The target was a GIY-YIG domain-containing protein from Spirochaetota, possibly a single domain of it.

Target sequence: MSELKCKLVFDGYWKEKNIINVPEQTGIYCVYTYTINEINKKQKLTIHKLIFIGFSENARTSVLQHETSGEFKKYQGDRQKICYSFAPLDKIHSEQVKLALIISLNPIANSDVVKKFDYDKTQISTEGQNNLMKSEIILSKNV

The starting design was a 69-residue minibinder: SSYDDDDDDDDDDYDDDEDDDEFFGGKKNSEKAKREYRAEKKAKRIYRKLGLTLEQFIELFNMMLAALN

A model of the two together, with the target as the first chain:
């Protein structure tokens, strides 16, 4: 049985100059585009797109590789920049959780992933820096 | 004695987003974090100039971080 209930607490966001602060931990990382608006002397962060959801045994290394290669820059809109978030997750659950997130949230750069969910009931709650994510995700092949 | 040319352009591109630091990373940019970011920028220049793989880039960057500590 592959039934799972888990909680993802996203930390971040990190931009290119803050990548050194990404945890060297195992878990789910997310890639976004953002803008900062300076209206009325108040800065406001806006998260525009969810680009990619990945799993890594060292999130800092993976994020740094993505940032250095620039592979997601093609998804930037006008004046948008790239930032990242990260939530710890045990490796044993990585495939089930990542697939559930991709199916439910449809990140732009994950569009070629086969969306066949072969796991039993999977319940994911998300907290923290989880813009553009659902706070609750429930997915099941069968009841 | 280290060669100080490493910090001759550390803040040039960094200032593009200087007013938004409150949204990113949650922590203030310490002097340690600034040194590490400069090392990252230097490693990226070498990566691009020499055509390194991403794996080689990571090794180079980690060696530079170890030298700072």
């Amino acid at each position: 049985m592959s039934e799972l209930k888990c909680k993802l607490v996203f930390d971040g966001y990190w931009k290119e100059k803050n990548i050194i602060n990404v945890p060297e931990q195992t878990g789910i990382y997310c890639v976004y585009t953002y803008t900062i608006n300076e209206i009325n002397k108040k800065q406001k962060l806006t998260i525009h797109k969810l680009i990619f959801i990945g799993f890594s045994e060292n999130a800092r290394t993976s994020v740094l590789q993505h940032e250095t290669s620039g592979e997601f820059k093609k998804y930037q809109g006008d004046r948008q920049k790239i930032c990242y978030s990260f939530a710890p997750l045990d490796k044993i659950h990585s495939e089930q959780v990542k697939l559930a997130l991709i199916i439910s949230l449809n990140p732009i750069a994950n569009s070629d992933v086969v969306k066949k969910f072969d796991y039993d009931k999977t319940q994911i709650s998300t907290e923290g820096q989880n813009n553009l994510m659902k706070s609750e995700i429930i997915l099941s092949k069968n009841v | 004695s280290s060669y100080d040319d490493d910090d001759d352009d550390d803040d040039d591109d960094y200032d593009d987003d200087e007013d938004d630091d409150e949204f990113f990373g949650g922590k203030k940019n310490s002097e340690k974090a600034k040194r590490e970011y400069r090392a990252e920028k230097k490693a990226k220049r070498i990566y691009r100039k020499l055509g390194l793989t991403l794996e080689q880039f990571i090794e180079l960057f980690n060696m530079m971080l170890a030298a700072l500590n």

The site had two parts. The binder's first helix met a patch formed by target Tyr13, Lys15, Tyr34, Ile36 and Leu45, while its second and third helices lay against a helical surface bearing target Ile20, Leu64, Gln65 and Thr68. All structures and changes in binding described here were computed, not measured.

## Step 1: D20P

After D20P, the binder was predicted to bind far more loosely, and no reliable pose emerged. Binder Asp20 had formed a salt bridge with target Lys15 and touched target Ile36. Proline removed the charge and may also have disrupted the first helix.

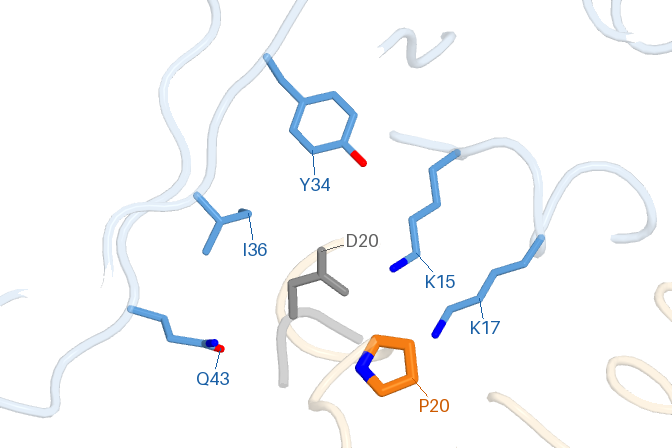
D20P overlaid on the earlier pose near target Lys15 and Ile36, with the old side chain gray, the new one orange and target residues blue. Only one of the repeated predictions is pictured each time, with dashes for its possible hydrogen bonds; a bond that most other predictions lack is treated as absent in the text.

## Step 2: F24W

The F24W complex was predicted to be tighter, and this variant became the best design so far. Like phenylalanine, tryptophan lay against target Tyr13, Lys15, Tyr34 and Ile36, and new backbone hydrogen bonds formed nearby with target Gly12 and Tyr13. The larger ring may have seated this segment better, despite losing contact with target Trp14 and Leu45 and costing binder Asp20 its salt bridge.

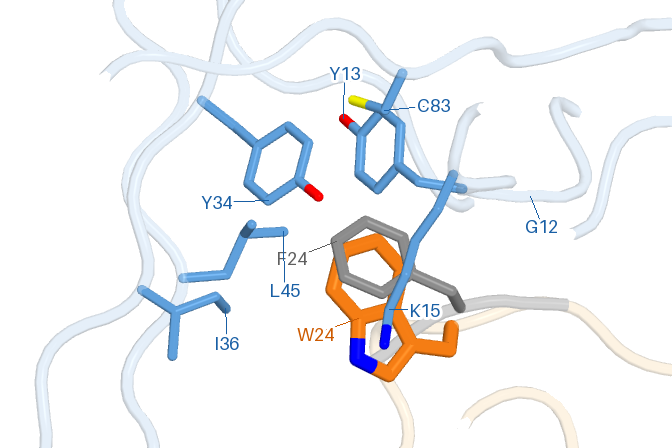
F24W among target Tyr13, Lys15, Tyr34 and Ile36.

## Step 3: F23L + E40F + I58M

If tested, F23L + E40F + I58M would be expected to come out ahead, and all three edits were kept. Binder Glu40 had sat near the like-charged target Glu67, whereas phenylalanine packed against target Ile19, Leu64 and Glu67. Binder Leu23 still covered target Ile36 and Leu45, and Met58 retained isoleucine's partners. Exchanging repulsion for hydrophobic contact plausibly helped, although no edit was isolated.

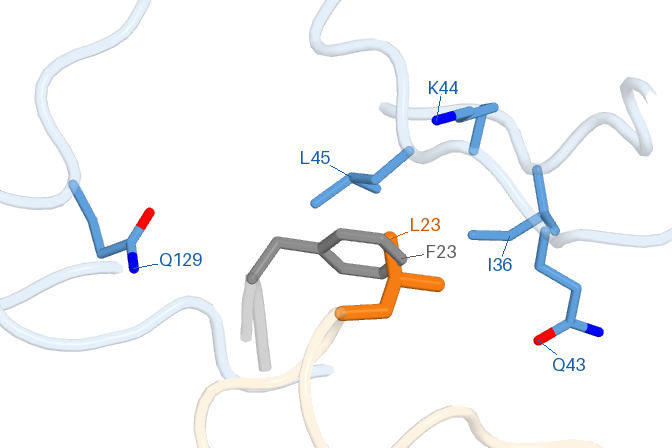
F23L beside target Ile36, Gln43, Lys44 and Leu45.

## Step 4: E18Q + F40Y + L54E

Carrying E18Q + F40Y + L54E, the binder was predicted to bind far worse than the best design so far. Binder position 18 remained peripheral, and Tyr40 still reached target Ile19 and Leu64. Glutamate at 54, however, gave up leucine's packing on target Gln65, Thr68 and Ser69 and approached the like-charged target Glu71, making it a likely contributor.

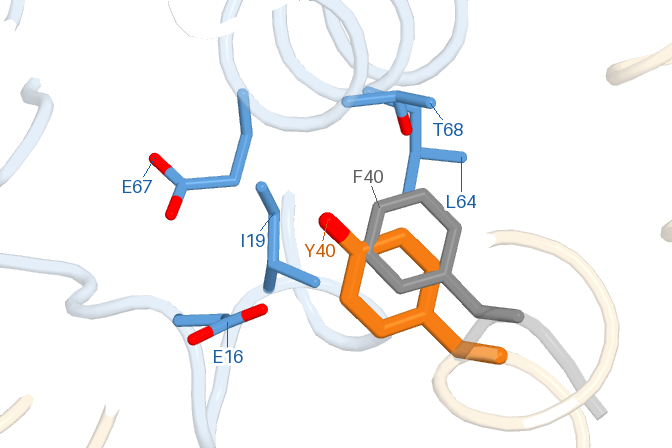
F40Y near target Glu16, Ile19 and Leu64.

## Step 5: E18K + L23F + Y37P

The computed verdict on E18K + L23F + Y37P was greatly reduced binding, without a dependable pose. Binder Tyr37 had hydrogen-bonded to target Glu16 and rested on target Lys17. Proline could not supply that bond and may have distorted the second helix; phenylalanine at 23 had been accommodated earlier.

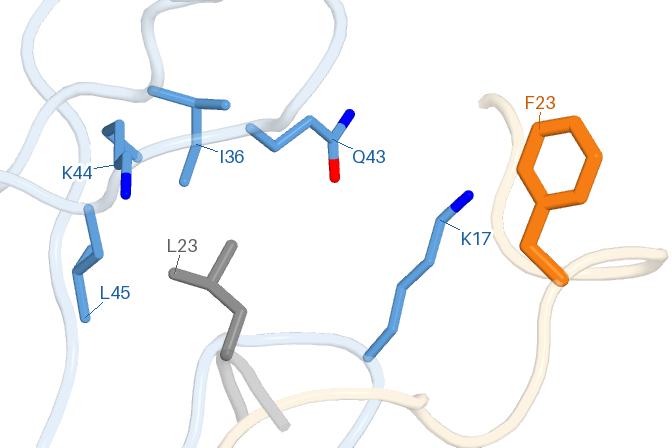
L23F overlaid on the earlier pose near target Ile36 and Leu45.

## Step 6: K28N + Y37G + L54F

After K28N + Y37G + L54F, the binder was expected to bind more loosely. Binder Asn28 gained a hydrogen bond to target Asn18, but Gly37 lost tyrosine's hold on target Glu16, and Phe54 reached toward target Thr61 and Leu64 instead of Thr68 and Ser69. Binder Asn29 also lost its hydrogen bonds. Any of these losses could have contributed.

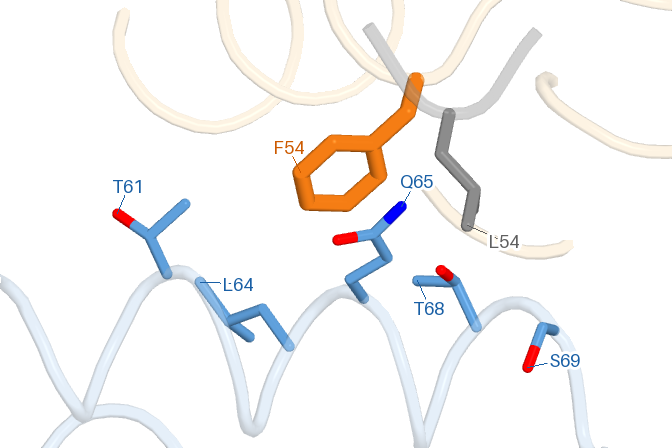
L54F beside target Thr61, Leu64, Gln65 and Thr68.

## Step 7: E18L + F40L + Y47Q

The E18L + F40L + Y47Q complex was predicted to be far weaker and could not be modelled with confidence. The second helix lost both binder Phe40, which had covered target Ile19 and Leu64, and Tyr47, which had rested on target Thr68. The non-aromatic replacements perhaps covered too little surface.

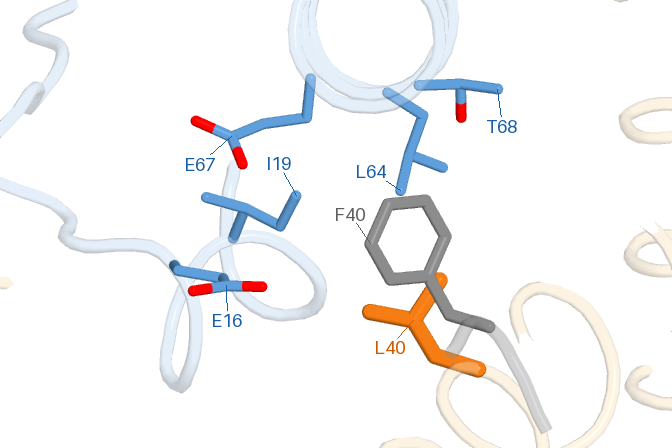
F40L near target Ile19, Leu64 and Glu67.

## Step 8: W24F + K28L + F57W

In a test, W24F + K28L + F57W would be expected to fall behind the best design so far. Binder Phe24 kept tryptophan's partners, while Leu28 added contact with target Lys17 and Asn18, and Trp57 with target Leu64 and Gln65. Reversing step 2, or the accompanying loss of binder Asn29's hydrogen bonds, may have outweighed these additions.

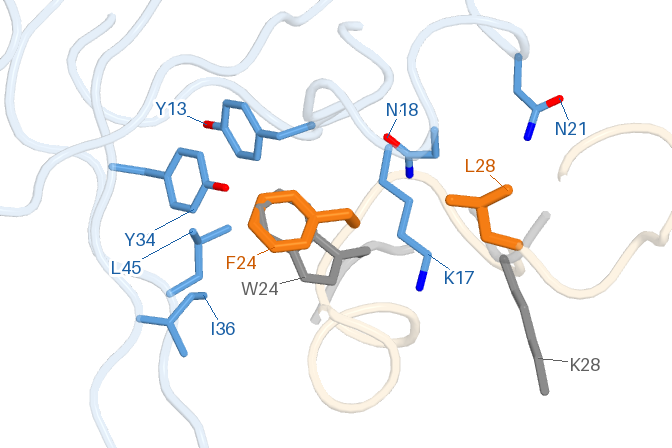
W24F + K28L with target Tyr13, Lys17, Asn18 and Tyr34.

## Step 9: S2F

Carrying S2F, the binder was predicted to bind about as well as before, and the edit was not kept. Neither side chain at this N-terminal position made lasting contact with the target.

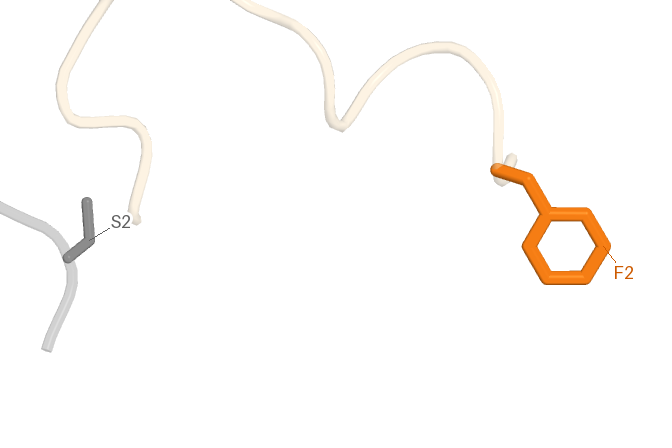
S2F, with the old binder overlaid on the new pose and no target residue close enough to draw.

## Step 10: F61W

For F61W, the predicted verdict was reduced binding. Both rings lay against target Ile20 and Leu64, but with tryptophan, binder Met58 lost contact with target Leu64. The larger ring may have crowded its neighbour on the third helix.

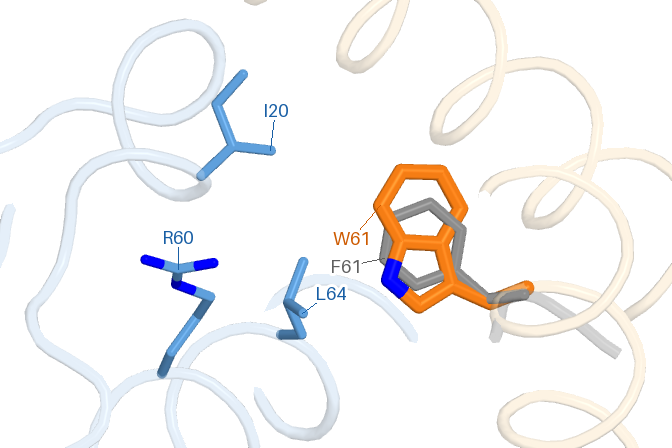
F61W beside target Ile20, Arg60 and Leu64.

## Step 11: N29Q + K44S + L54S

After N29Q + K44S + L54S, predicted binding was far looser. Binder Gln29 preserved asparagine's hydrogen bonds. Binder Ser44 hydrogen-bonded to target Thr68 but lacked lysine's salt bridge with target Glu16, and Ser54 only grazed target Gln65. Both serines probably left the surface around target Thr68 poorly covered.

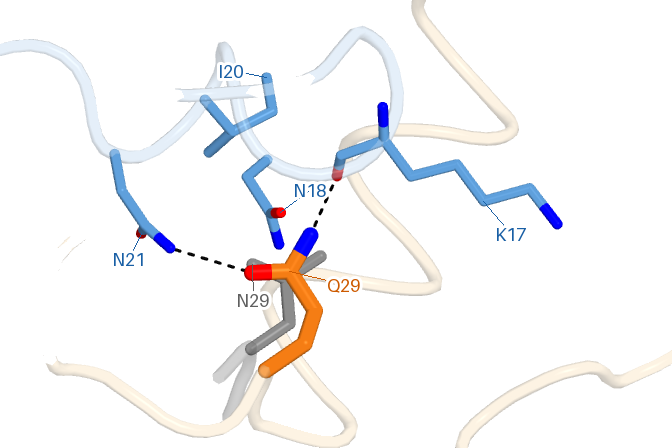
N29Q near target Lys17, Asn18 and Asn21.

## Step 12: K28D + F40L + L54Q

The K28D + F40L + L54Q complex was modelled as much less tightly bound, and its pose shifted. Binder Leu40 retained only target Leu64, Gln54 merely brushed leucine's former partners, and Asn29 lost its hydrogen bonds. A backbone hydrogen bond from binder Asp28 to target Asn21 apparently did not compensate.

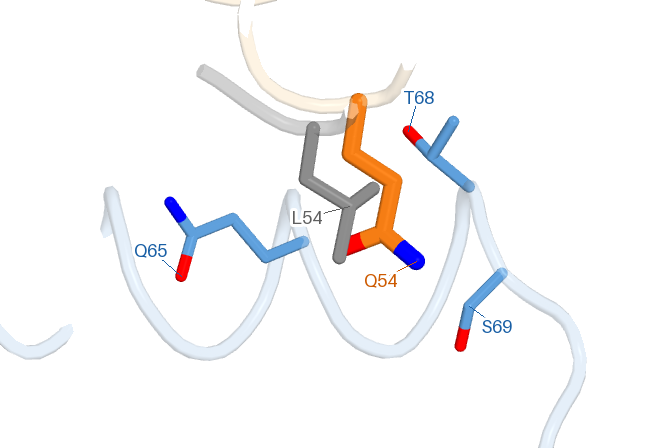
L54Q beside target Gln65, Thr68 and Ser69.

## Step 13: W24G + L54E + F61Q

If tested, W24G + L54E + F61Q would be expected to trail far behind; no credible pose was found. The edits removed hydrophobic side chains from the target's Tyr13 patch, its Thr68 surface and its Ile20–Leu64 pair, probably undermining both parts of the site.

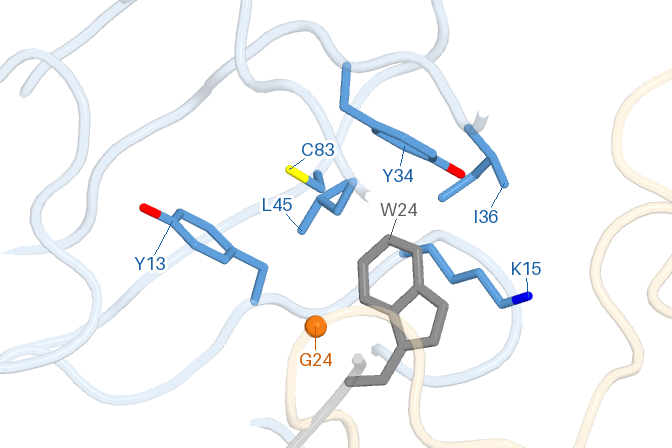
W24G overlaid on the earlier pose near target Tyr13, Lys15 and Tyr34.

## Step 14: E22K + A33Q + M63A

Carrying E22K + A33Q + M63A, the binder was predicted to bind better and became the best design so far. Binder Gln33 packed against target Ile20, which alanine had scarcely reached, although binder Lys44 lost its salt bridge. Binder positions 22 and 63 made no steady target contact before or after. The added packing offered a plausible explanation, but indirect effects could not be excluded.

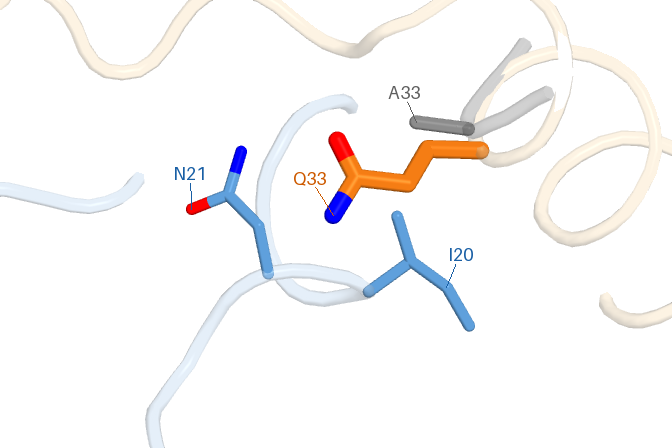
A33Q beside target Ile20 and Asn21.

## Step 15: N29L + A39V + L50E

The computed verdict on N29L + A39V + L50E was reduced binding. Binder Leu29 touched target Lys17 and Asn18 but could not reproduce asparagine's hydrogen bonds to the target's Lys17 backbone and Asn21. The other edits lay off the interface. The pose shifted, and binder Leu23 and Trp24 lost some packing, which may also have mattered.

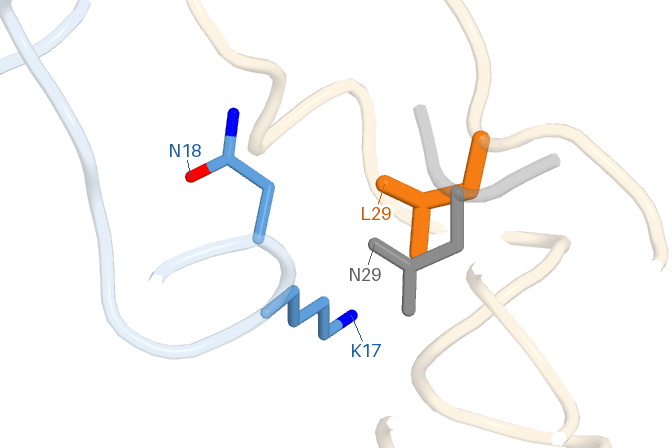
N29L near target Lys17 and Asn18, with the old binder overlaid on the new pose.

## Step 16: D8E + D20E + N29L

After D8E + D20E + N29L, the binder was expected to bind far more loosely. Binder Leu29 again lacked the hydrogen bonds, and Glu8 stayed clear of the target. Binder Glu20 traded the salt bridge with target Lys15 for packing and a hydrogen bond to target Tyr34. Binder Trp24 lost target Tyr34 and Cys83, suggesting that the longer acid intruded on its site.

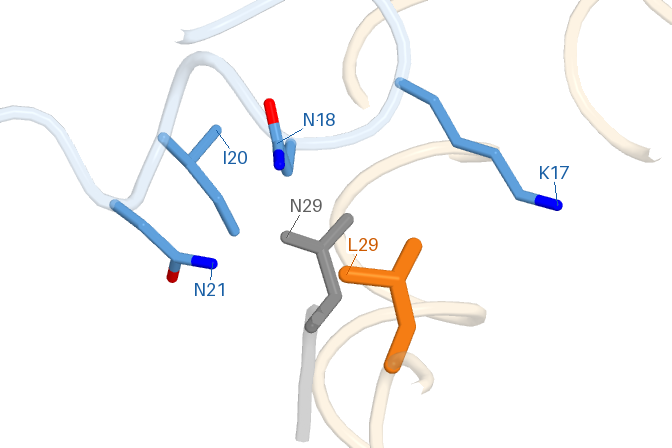
N29L among target Lys17, Asn18, Ile20 and Asn21.

## Step 17: N29L + R35L + K42R

The N29L + R35L + K42R complex was predicted to be less tight. Binder positions 35 and 42 made no lasting target contact, and Leu29 touched only target Asn18. Binder Lys27 also lost its salt bridge with target Asp11. The repeated declines with N29L suggested that this loop position suited a hydrogen-bonding side chain, although the edit was never made alone.

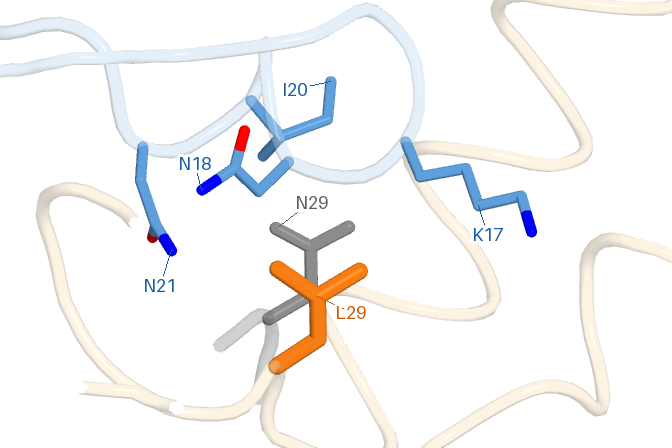
N29L beside target Lys17, Asn18 and Asn21.

## Step 18: L54N

On testing, L54N would be expected to come out behind the best design so far. Leucine had spanned target Gln65, Thr68 and Ser69, whereas asparagine hardly reached Gln65. This single edit supported the inference that leucine's nonpolar packing mattered here.

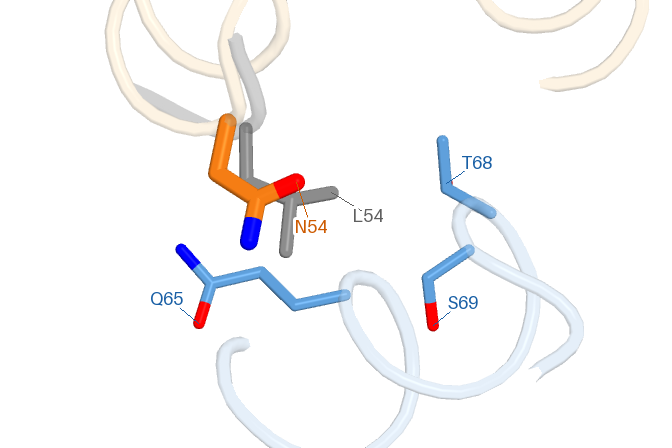
L54N beside target Gln65, Thr68 and Ser69.

## Step 19: Y47D

Carrying Y47D, the binder was predicted to bind far worse, with no trustworthy pose. Binder Tyr47 had lain across target Thr68 and Ser69. A short, charged aspartate probably could not replace that ring and may also have destabilised the second helix.

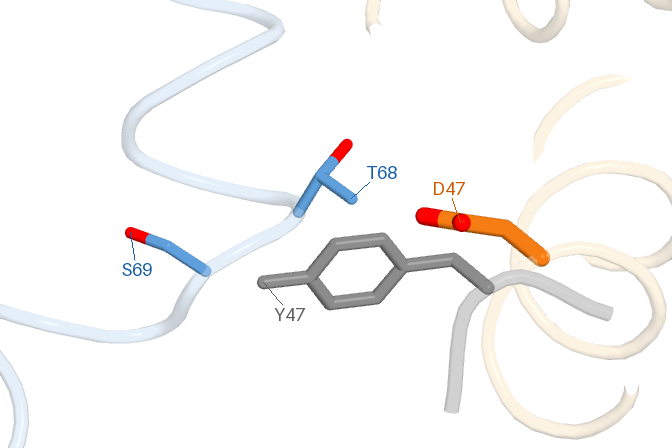
Y47D near target Thr68 and Ser69.

## The final design

The best design overall came from step 14 and carried E22K + F23L + F24W + A33Q + E40F + I58M + M63A. It was predicted to bind far better than the starting design, through a confidently modelled interface.

Final sequence: SSYDDDDDDDDDDYDDDEDDDKLWGGKKNSEKQKREYRAFKKAKRIYRKLGLTLEQFMELFNAMLAALN

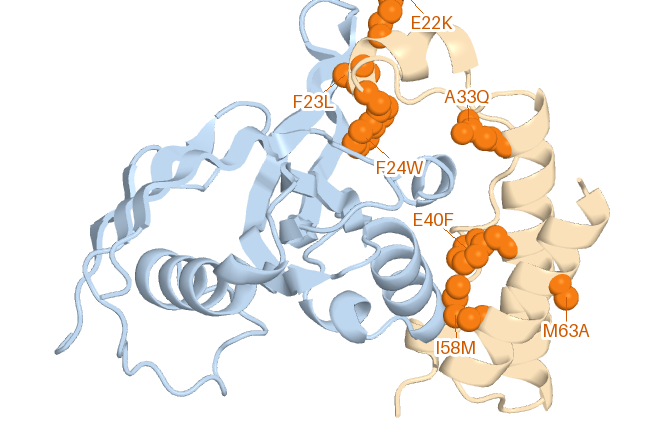
The final complex, with the target pale blue, the binder pale orange and side chains that differ from the start as orange spheres.

The predictions favored hydrophobic coverage of both parts of the site. The target's Tyr13–Tyr34–Leu45 patch suited tryptophan at binder position 24, with Leu23 alongside. On the helical surface, binder Phe61 and Phe40 covered target Ile19, Ile20 and Leu64, while Tyr47 and Leu54 covered target Thr68 and Ser69, supported by Phe57 and Met58. Single edits backed the choices at binder positions 20, 24, 47, 54 and 61; the others were less certain.

Among polar contacts, the predictions favored binder Asp20 near target Lys15, Asn29 bonded to the target's Lys17 backbone and Asn21, and Tyr37 against target Glu16. They disfavored proline or glycine in the contacting helices, small, polar or acidic replacements for the hydrophobic anchors, leucine at binder position 29 and tryptophan at 61.